# Fitting a minibinder to the repressor YcgE

How does one small protein cover a surface where greasy side chains sit among charges and exposed backbone? That is the problem posed by YcgE, an HTH-type transcriptional repressor from Enterobacterales. Burying its nonpolar patches should help, but polar groups stripped of water need new partners.

Target sequence: MPQHSTDTVCGLVGVLPETLRRWRRAGLITPPGPAGYSDNQLTRALCVREMTSGGHTLFDIHTAFNWPSVALPGGWACREEDMLHLLAHNTDADVDRELQMMNTDYCGDDYVNRYLRPLNLWLRTDLSEGAARRQQRFHSAVVSQWERLALASQRRSTVPLFLEAVSVTDETEIWMEAIRLNGQGFRVEVAADASGIPAVAQRRFEHHLMWCGDGISASMKAAFHSSLEAGEPIMLTGTNTGLPSQISLMAASA

Starting binder, 85 residues: MERLVRRLRPSPDLRVDLVFIIREDEDGPRLQVRVEVVFHGRRFPVNKDFDVLVSRKNAPRIIESYTRRYRRLFNVEEVEDVERR

Structure prediction before any mutation:
């Protein structure tokens, strides 16, 4: 019988080992044997990945496995409402604990794209009393989370990636992208300098990703295109250059 | 639009397809990387999106980097090119 290592299961499912351990502790996947995970356990892990993409809690997913006729309660909107409540009424420790749980329970792409980014957009556009404080609390919690992930990533065999921020007006965007890429298994090194000159000219990385913020000028955009045409080993993403379909979806939901 | 699929078979019942899509965007060439898993004939969504503007000159380097990463991850020697457009 073929057996799968933890790294293999994580790679197939698209999650970090901490997430797989959390799913085991939640009773969603049985512990592996001495030789690893069986085919049935791998199938279960892949199914858990599918169900978590809806934003359901691990408890509700566990319930659905045991009682399939029970409808799953609300998804990402409920997770986001819970965080907005914490930012308004609870301590920073409660906020930090919730972010850590969310980052552990879900894959990095879902956590960032379905949870953090919509939260950040909501907070950034909130004009109600206390909005600036709630936004700052969220930003600080995201930065703190990144710092912990950055330390943890140095202890793993990971692919180095340089993330450079250019003309970013909302610094939270940089940290959310770093968290997302960390969830994909990269060891991310961040340069959050708002300078208009790419660090590529000063350093060479096999993976150099530039996050182009909404403040990027036409001349800077032209300079980046010239760098691409010249064959510089950079990749461009961000609100102004990246994933138009995702950007359009976020704008429509605002 | 160019599409390349590189297939890994860590076991007889497990297939991993590294899907690389290169398309023209108004801002230049774009490389999208997706990982697709088929296990016992069932397709599972794997949300490992990487979608960036990159030169046509450097896209092959990124494709090879991803391929090496997954070959090592699954301890697989052989990679089959099963689609090229």
């Amino acid at each position: 019988m073929p057996q799968h290592s933890t790294d293999t299961v994580c790679g197939l499912v698209g999650v970090l080992p901490e997430t797989l351990r959390r799913w085991r502790r939640a009773g969603l996947i049985t512990p592996p044997g001495p030789a690893g995970y069986s085919d049935n356990q791998l199938t279960r892990a892949l199914c858990v990945r599918e169900m978590t993409s809806g934003g359901h809690t691990l408890f509700d997913i566990h319930t659905a496995f045991n009682w399939p006729s029970v409808a799953l309660p609300g998804g990402w909107a409920c997770r986001e409402e819970d965080m907005l409540h914490l930012l308004a009424h609870n301590t920073d420790a409660d906020v930090d604990r919730e972010l850590q749980m969310m980052n552990t329970d879900y894959c990095g792409d879902d956590y960032v794209n379905r949870y953090l980014r919509p939260l950040n957009l909501w907070l950034r556009t909130d004009l109600s009393e206390g909005a600036a404080r709630r936004q700052q609390r969220f930003h600080s919690a995201v930065v703190s989370q990144w710092e912990r992930l950055a330390l943890a990533s140095q202890r793993r065999s990971t692919v180095p990636l340089f993330l450079e921020a250019v003309s970013v007006t909302d610094e939270t965007e940089i940290w959310m992208e770093a968290i997302r890429l960390n969830g994909q298994g990269f060891r991310v090194e961040v340069a959050a300098d708002a300078s208009g000159i790419p660090a590529v000219a000063q350093r060479r990385f096999e993976h150099h990703l530039m996050w182009c913020g909404d403040g990027i000028s036409a001349s800077m955009k032209a300079a980046f295109h010239s760098s691409l045409e010249a064959g510089e080993p950079i990749m461009l993403t961000g609100t102004n250059t990246g994933l138009p379909s995702q950007i359009s979806l976020m704008a429509a939901s605002a | 639009m160019e599409r390349l699929v590189r297939r890994l078979r860590p076991s007889p019942d497990l297939r991993v397809d590294l899907v690389f899509i290169i398309r023209e965007d108004e801002d230049g060439p774009r490389l999208q990387v997706r990982v697709e898993v088929v296990f016992h004939g069932r397709r599972f969504p794997v949300n490992k999106d990487f979608d960036v503007l990159v030169s046509r000159k450097n896209a092959p380097r990124i494709i090879e980097s991803y391929t090496r990463r997954y070959r090592r991850l699954f301890n697989v020697e052989e990679v089959e090119d099963v689609e090229r457009r």

The binder spans a helical region, around target L12 and L46, and a sheet region, around target F186 and M235. All structures and binding effects described here come from computation, not from experiments. Each step edits the parent, meaning the best binder so far.

## Step 1: V37M and K48M

Together, V37M and K48M are predicted to be highly damaging. On the binder's third strand, M37 keeps target L12 and reaches L46. In a loop, M48 loses the lysine's contact with target G14 and its hydrogen bond to the Q184 backbone, which methionine's side chain cannot donate. Either edit could be responsible.

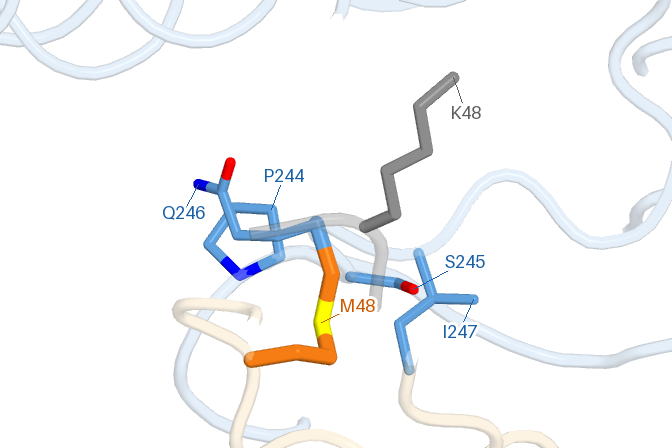
K48M near target P244 to I247, with the old binder laid onto the new pose (old side chain gray, new orange, target blue). Here and below, any dashes link polar atoms that lie close in one sampled model; the text goes by what most predictions agree on, which may be fewer bonds.

## Step 2: R30L and F50V

With R30L and F50V, the modelled interface deteriorates sharply, and the binder cannot be placed reliably. In the parent, R30 only grazes the target, while F50, on the fifth strand, rests against target L181 and M235. Valine may be too small to replace that ring.

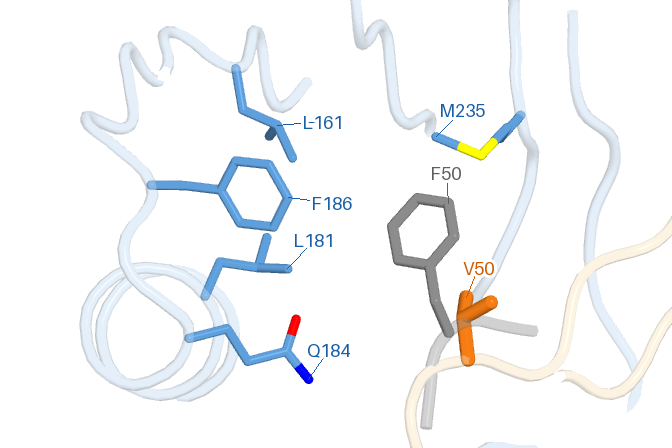
F50V among target L181, F186 and M235.

## Step 3: V37W and F74H

The V37W and F74H variant is predicted to bind far more weakly, with no dependable placement. Both original residues touch target L12, and F74, on the binder's helix, also covers target T8 and G11. Tryptophan may crowd this patch, or histidine may be too polar for it.

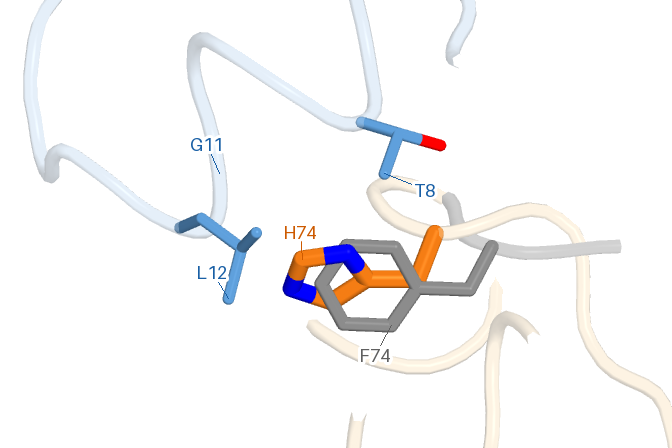
F74H beside target T8, G11 and L12.

## Step 4: F50S and F74L

Combining F50S with F74L is predicted to be damaging. Binder S50 makes no lasting contact, and L74 keeps target L12 but leaves T8 and G11. Replacing these broad rings probably buries less nonpolar surface in both regions.

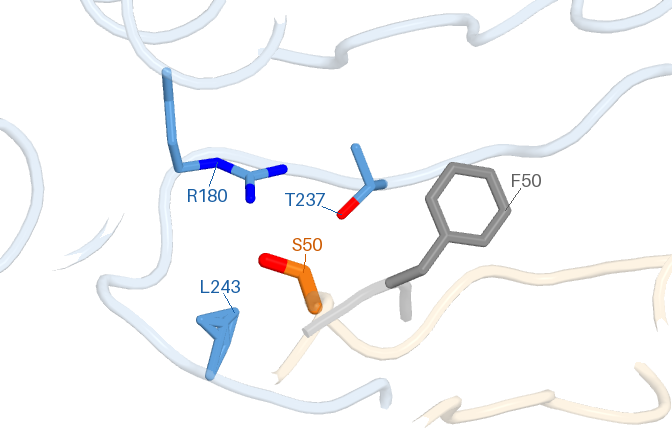
F50S with target R180, T237 and L243, the old binder laid onto the new pose.

## Step 5: L14M and V37I

L14M and V37I make the modelled interface deteriorate greatly. Both strand residues remain hydrophobic and still meet target L12, although binder F74 slips off target G11. The contacts do not explain so large a loss.

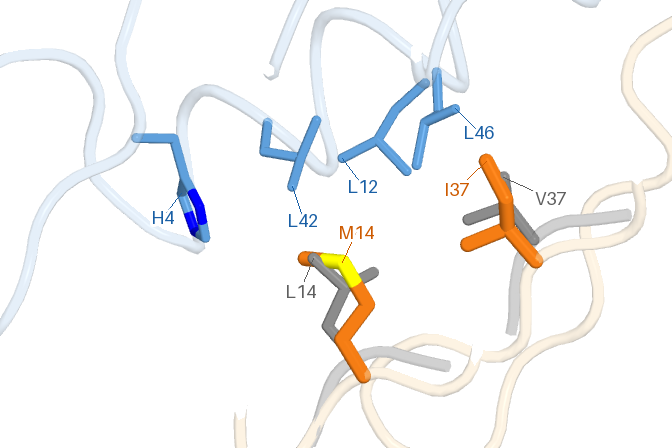
L14M and V37I near target L12, L42 and L46.

## Step 6: V16L and R30N

Much weaker binding is predicted for V16L with R30N. These strand positions hardly engage the target before or after. Elsewhere, binder D27 loses its backbone hydrogen bond to target H225, and binder V52 leaves target L209, so the harm may be indirect.

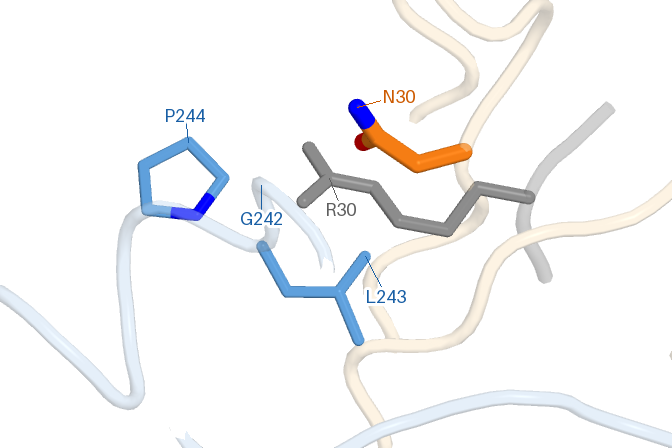
R30N beside target G242, L243 and P244.

## Step 7: D27Q and F50S

The pair D27Q and F50S is predicted to be severely damaging. The loop edit at 27 gives up target H225, and S50 again finds no stable partner. The binder shifts, losing hydrogen bonds to target D39, R180 and Q184, perhaps because the old residues help hold it in position. The starting design remains the parent.

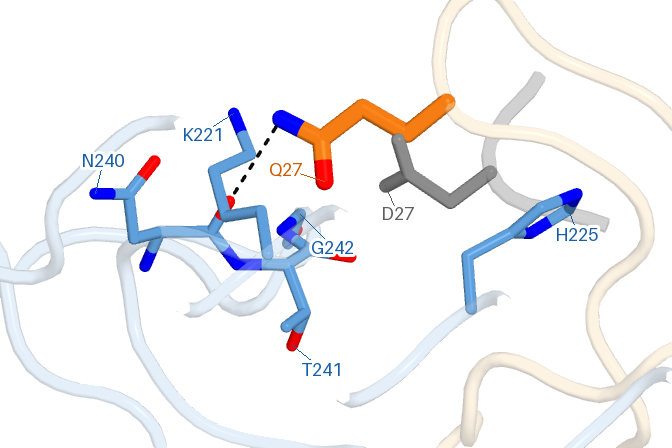
D27Q near target K221, H225 and T241.

## Step 8: L53Y and R69I

With L53Y and R69I, the modelled interface improves. Binder Y53 preserves the backbone pairing with target strand residue L236, and its ring reaches target F224. On the helix, I69 gives up arginine's hydrogen bond to the target Q184 backbone, keeps target V159 and adds G185. Nearby, binder I62 gains target F186. Fuller nonpolar coverage is a plausible reason, though neither edit can be credited alone. Both are carried forward.

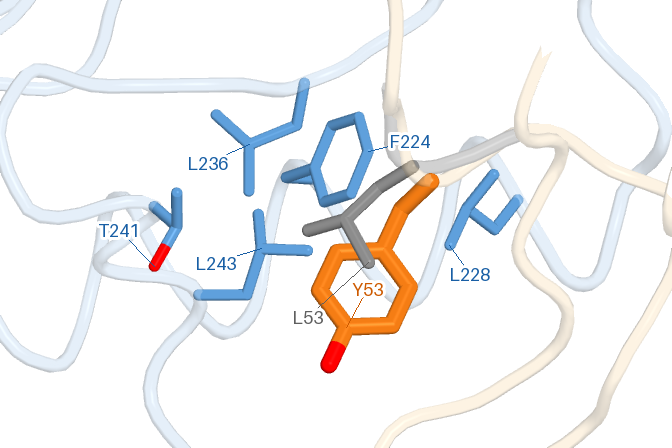
L53Y among target F224, L228 and L236.

## Step 9: F39L and I62L

F39L and I62L are predicted to be tolerated, leaving binding about unchanged. Binder L39 trades target L46 for T43, while binder L62 keeps target H207 and M235 but loses F186. Leucine seems to supply enough hydrophobic surface at both sites. The parent stays as it is.

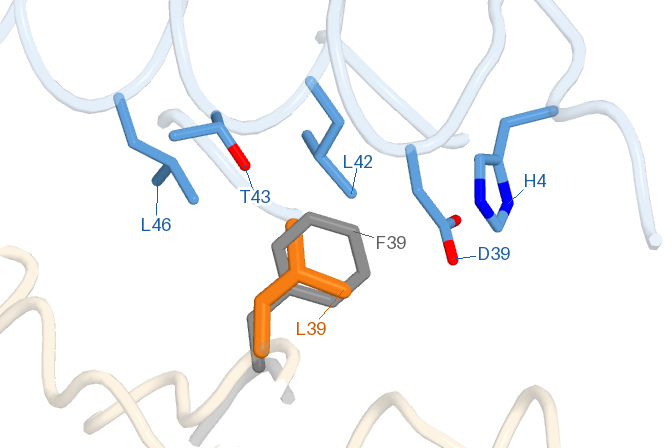
F39L beside target D39, L42, T43 and L46.

## Step 10: F44P and I62Q

After F44P and I62Q, predicted binding is far weaker, and no trustworthy arrangement emerges. Proline removes a ring that covers target L46 and may distort the binder's fourth strand. Glutamine puts a polar amide where isoleucine nestles against target F186, H207 and M235.

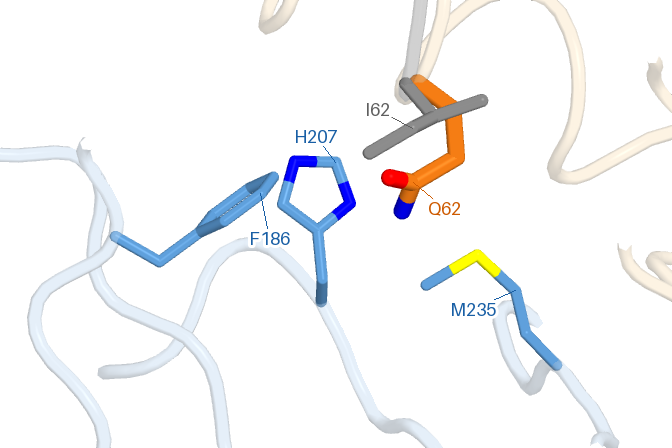
I62Q with target F186, H207 and M235, the variant laid onto the parent's pose.

## Step 11: E26P and D49I

The modelled interface deteriorates with the loop edits E26P and D49I. Position 26 has no lasting contact either way. The backbone at 49 keeps its hydrogen bond to target Q184 but loses those to D109 and R180, and the binder shifts. Because these are backbone bonds, altered loop shape is a possible cause.

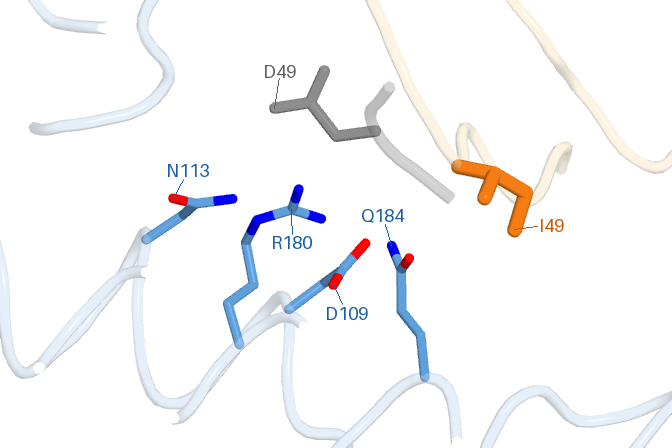
D49I near target D109, R180 and Q184.

## Step 12: F44W and K48R

F44W with K48R is predicted to be advantageous. The larger ring of W44 retains target L46 and extends to E50. K48 only brushes the target in this parent, whereas R48 lies along target Q184 and hydrogen-bonds to the G183 backbone. Greater reach may help at either position. Both edits join the parent.

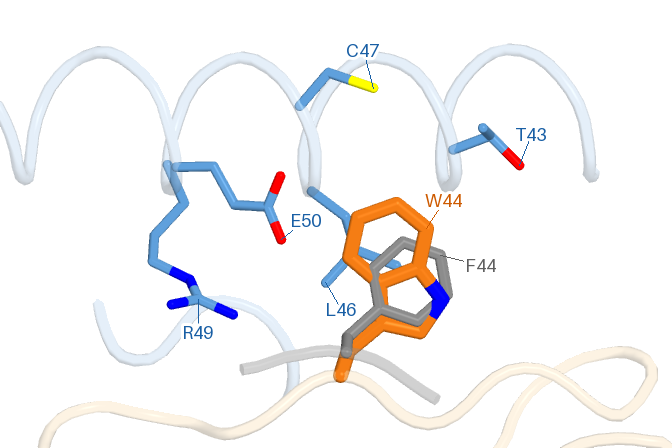
F44W beside target L46 and E50.

## Step 13: D27L and L73I

Predicted binding is essentially level after D27L and L73I. Binder L27 touches target K221 just as the aspartate does, while I73, on the helix, draws back from target G11. Binder R42 gains a salt bridge to target E50, so small effects may cancel. Neither edit is kept.

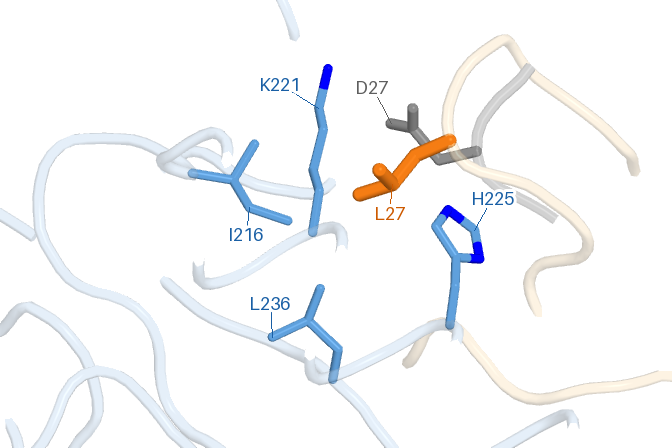
D27L near target K221 and H225.

## Step 14: V52L and I69Q

A binder carrying V52L and I69Q is predicted to bind much more weakly. On the fifth strand, L52 exchanges target L209 for T237. The polar Q69 keeps target V159 but loses G185 and F186. Binder F50 and I62 also shed contacts, suggesting that the hydrophobic cluster loosens.

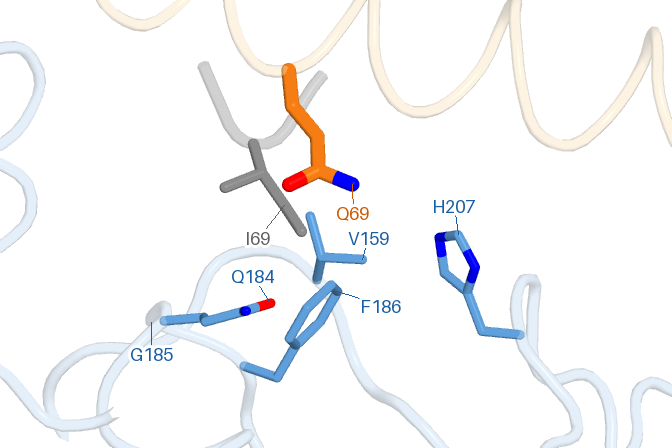
I69Q beside target V159, G185 and F186.

## Step 15: I69F and F74Y

Introducing I69F and F74Y is predicted to be damaging. F69 meets the same target residues as isoleucine. Y74 gains a hydrogen bond to the target G11 backbone but leaves T8, and binder W44 and F50 lose target E50 and F186, respectively. The added bulk may disturb the wider fit.

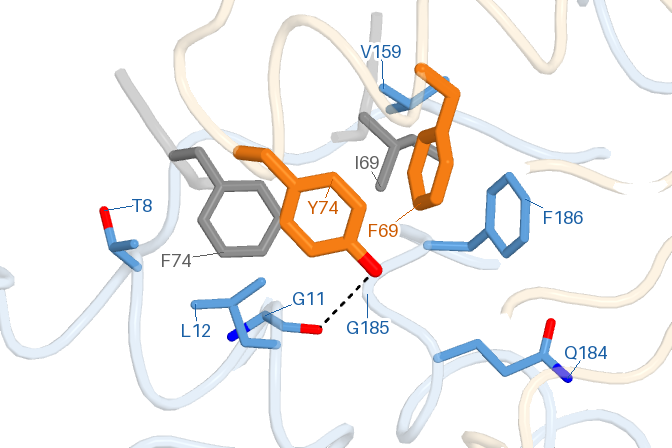
I69F and F74Y with target T8, G11, L12, V159 and F186.

## Step 16: F39R and R48Q

With F39R and R48Q, the modelled interface deteriorates. Binder R39 forms a salt bridge with target D39 and a hydrogen bond with T43, but binder H40 loses its hold on that same aspartate. Q48 lacks arginine's bond to target G183. The new polar contacts apparently fail to repay these losses.

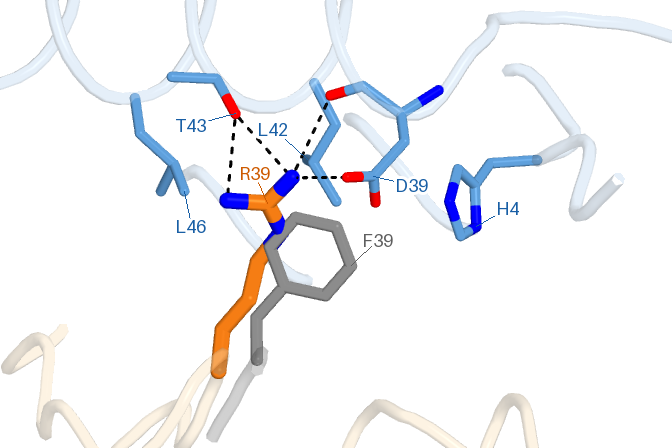
F39R among target D39, L42 and T43.

## The design with F44W, K48R, L53Y and R69I

The best design is the one from step 12, which is predicted to bind far more tightly than the starting binder.

Final sequence: MERLVRRLRPSPDLRVDLVFIIREDEDGPRLQVRVEVVFHGRRWPVNRDFDVYVSRKNAPRIIESYTRIYRRLFNVEEVEDVERR

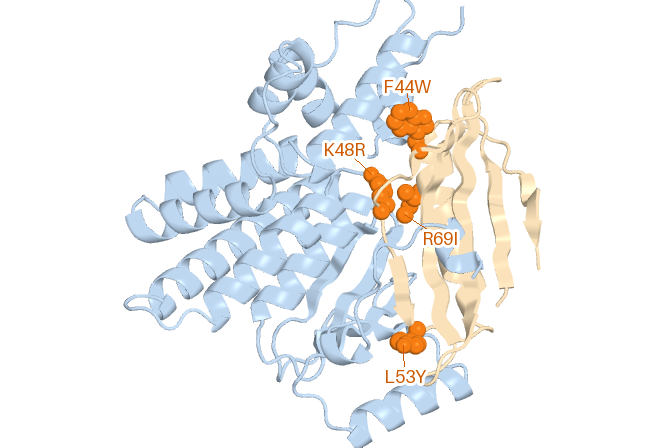
The final complex, with the target pale blue, the binder pale orange and the changed side chains as orange spheres.

## What this target wants from a binder

At the target's sheet, the predictions favor a close-fitting hydrophobic cluster: binder F50, V52, I62 and I69 over target V159, L181, F186, L209 and M235, with binder Y53 pairing its backbone to target L236. At the target's helices, they favor binder L14, V37 and F74 around target L12, a broad aromatic at binder position 44, and phenylalanine or leucine at 39. Between these regions, binder R48 and the backbone of D49 supply hydrogen bonds.

The predictions argue against shrinking binder F50, making 62 or 69 polar, putting proline at 44 or enlarging V37. Because the edits come in pairs, each of these is an inference. Overall, the models prefer extending coverage while preserving the existing fit, and a new hydrogen bond or salt bridge is no guarantee of a gain.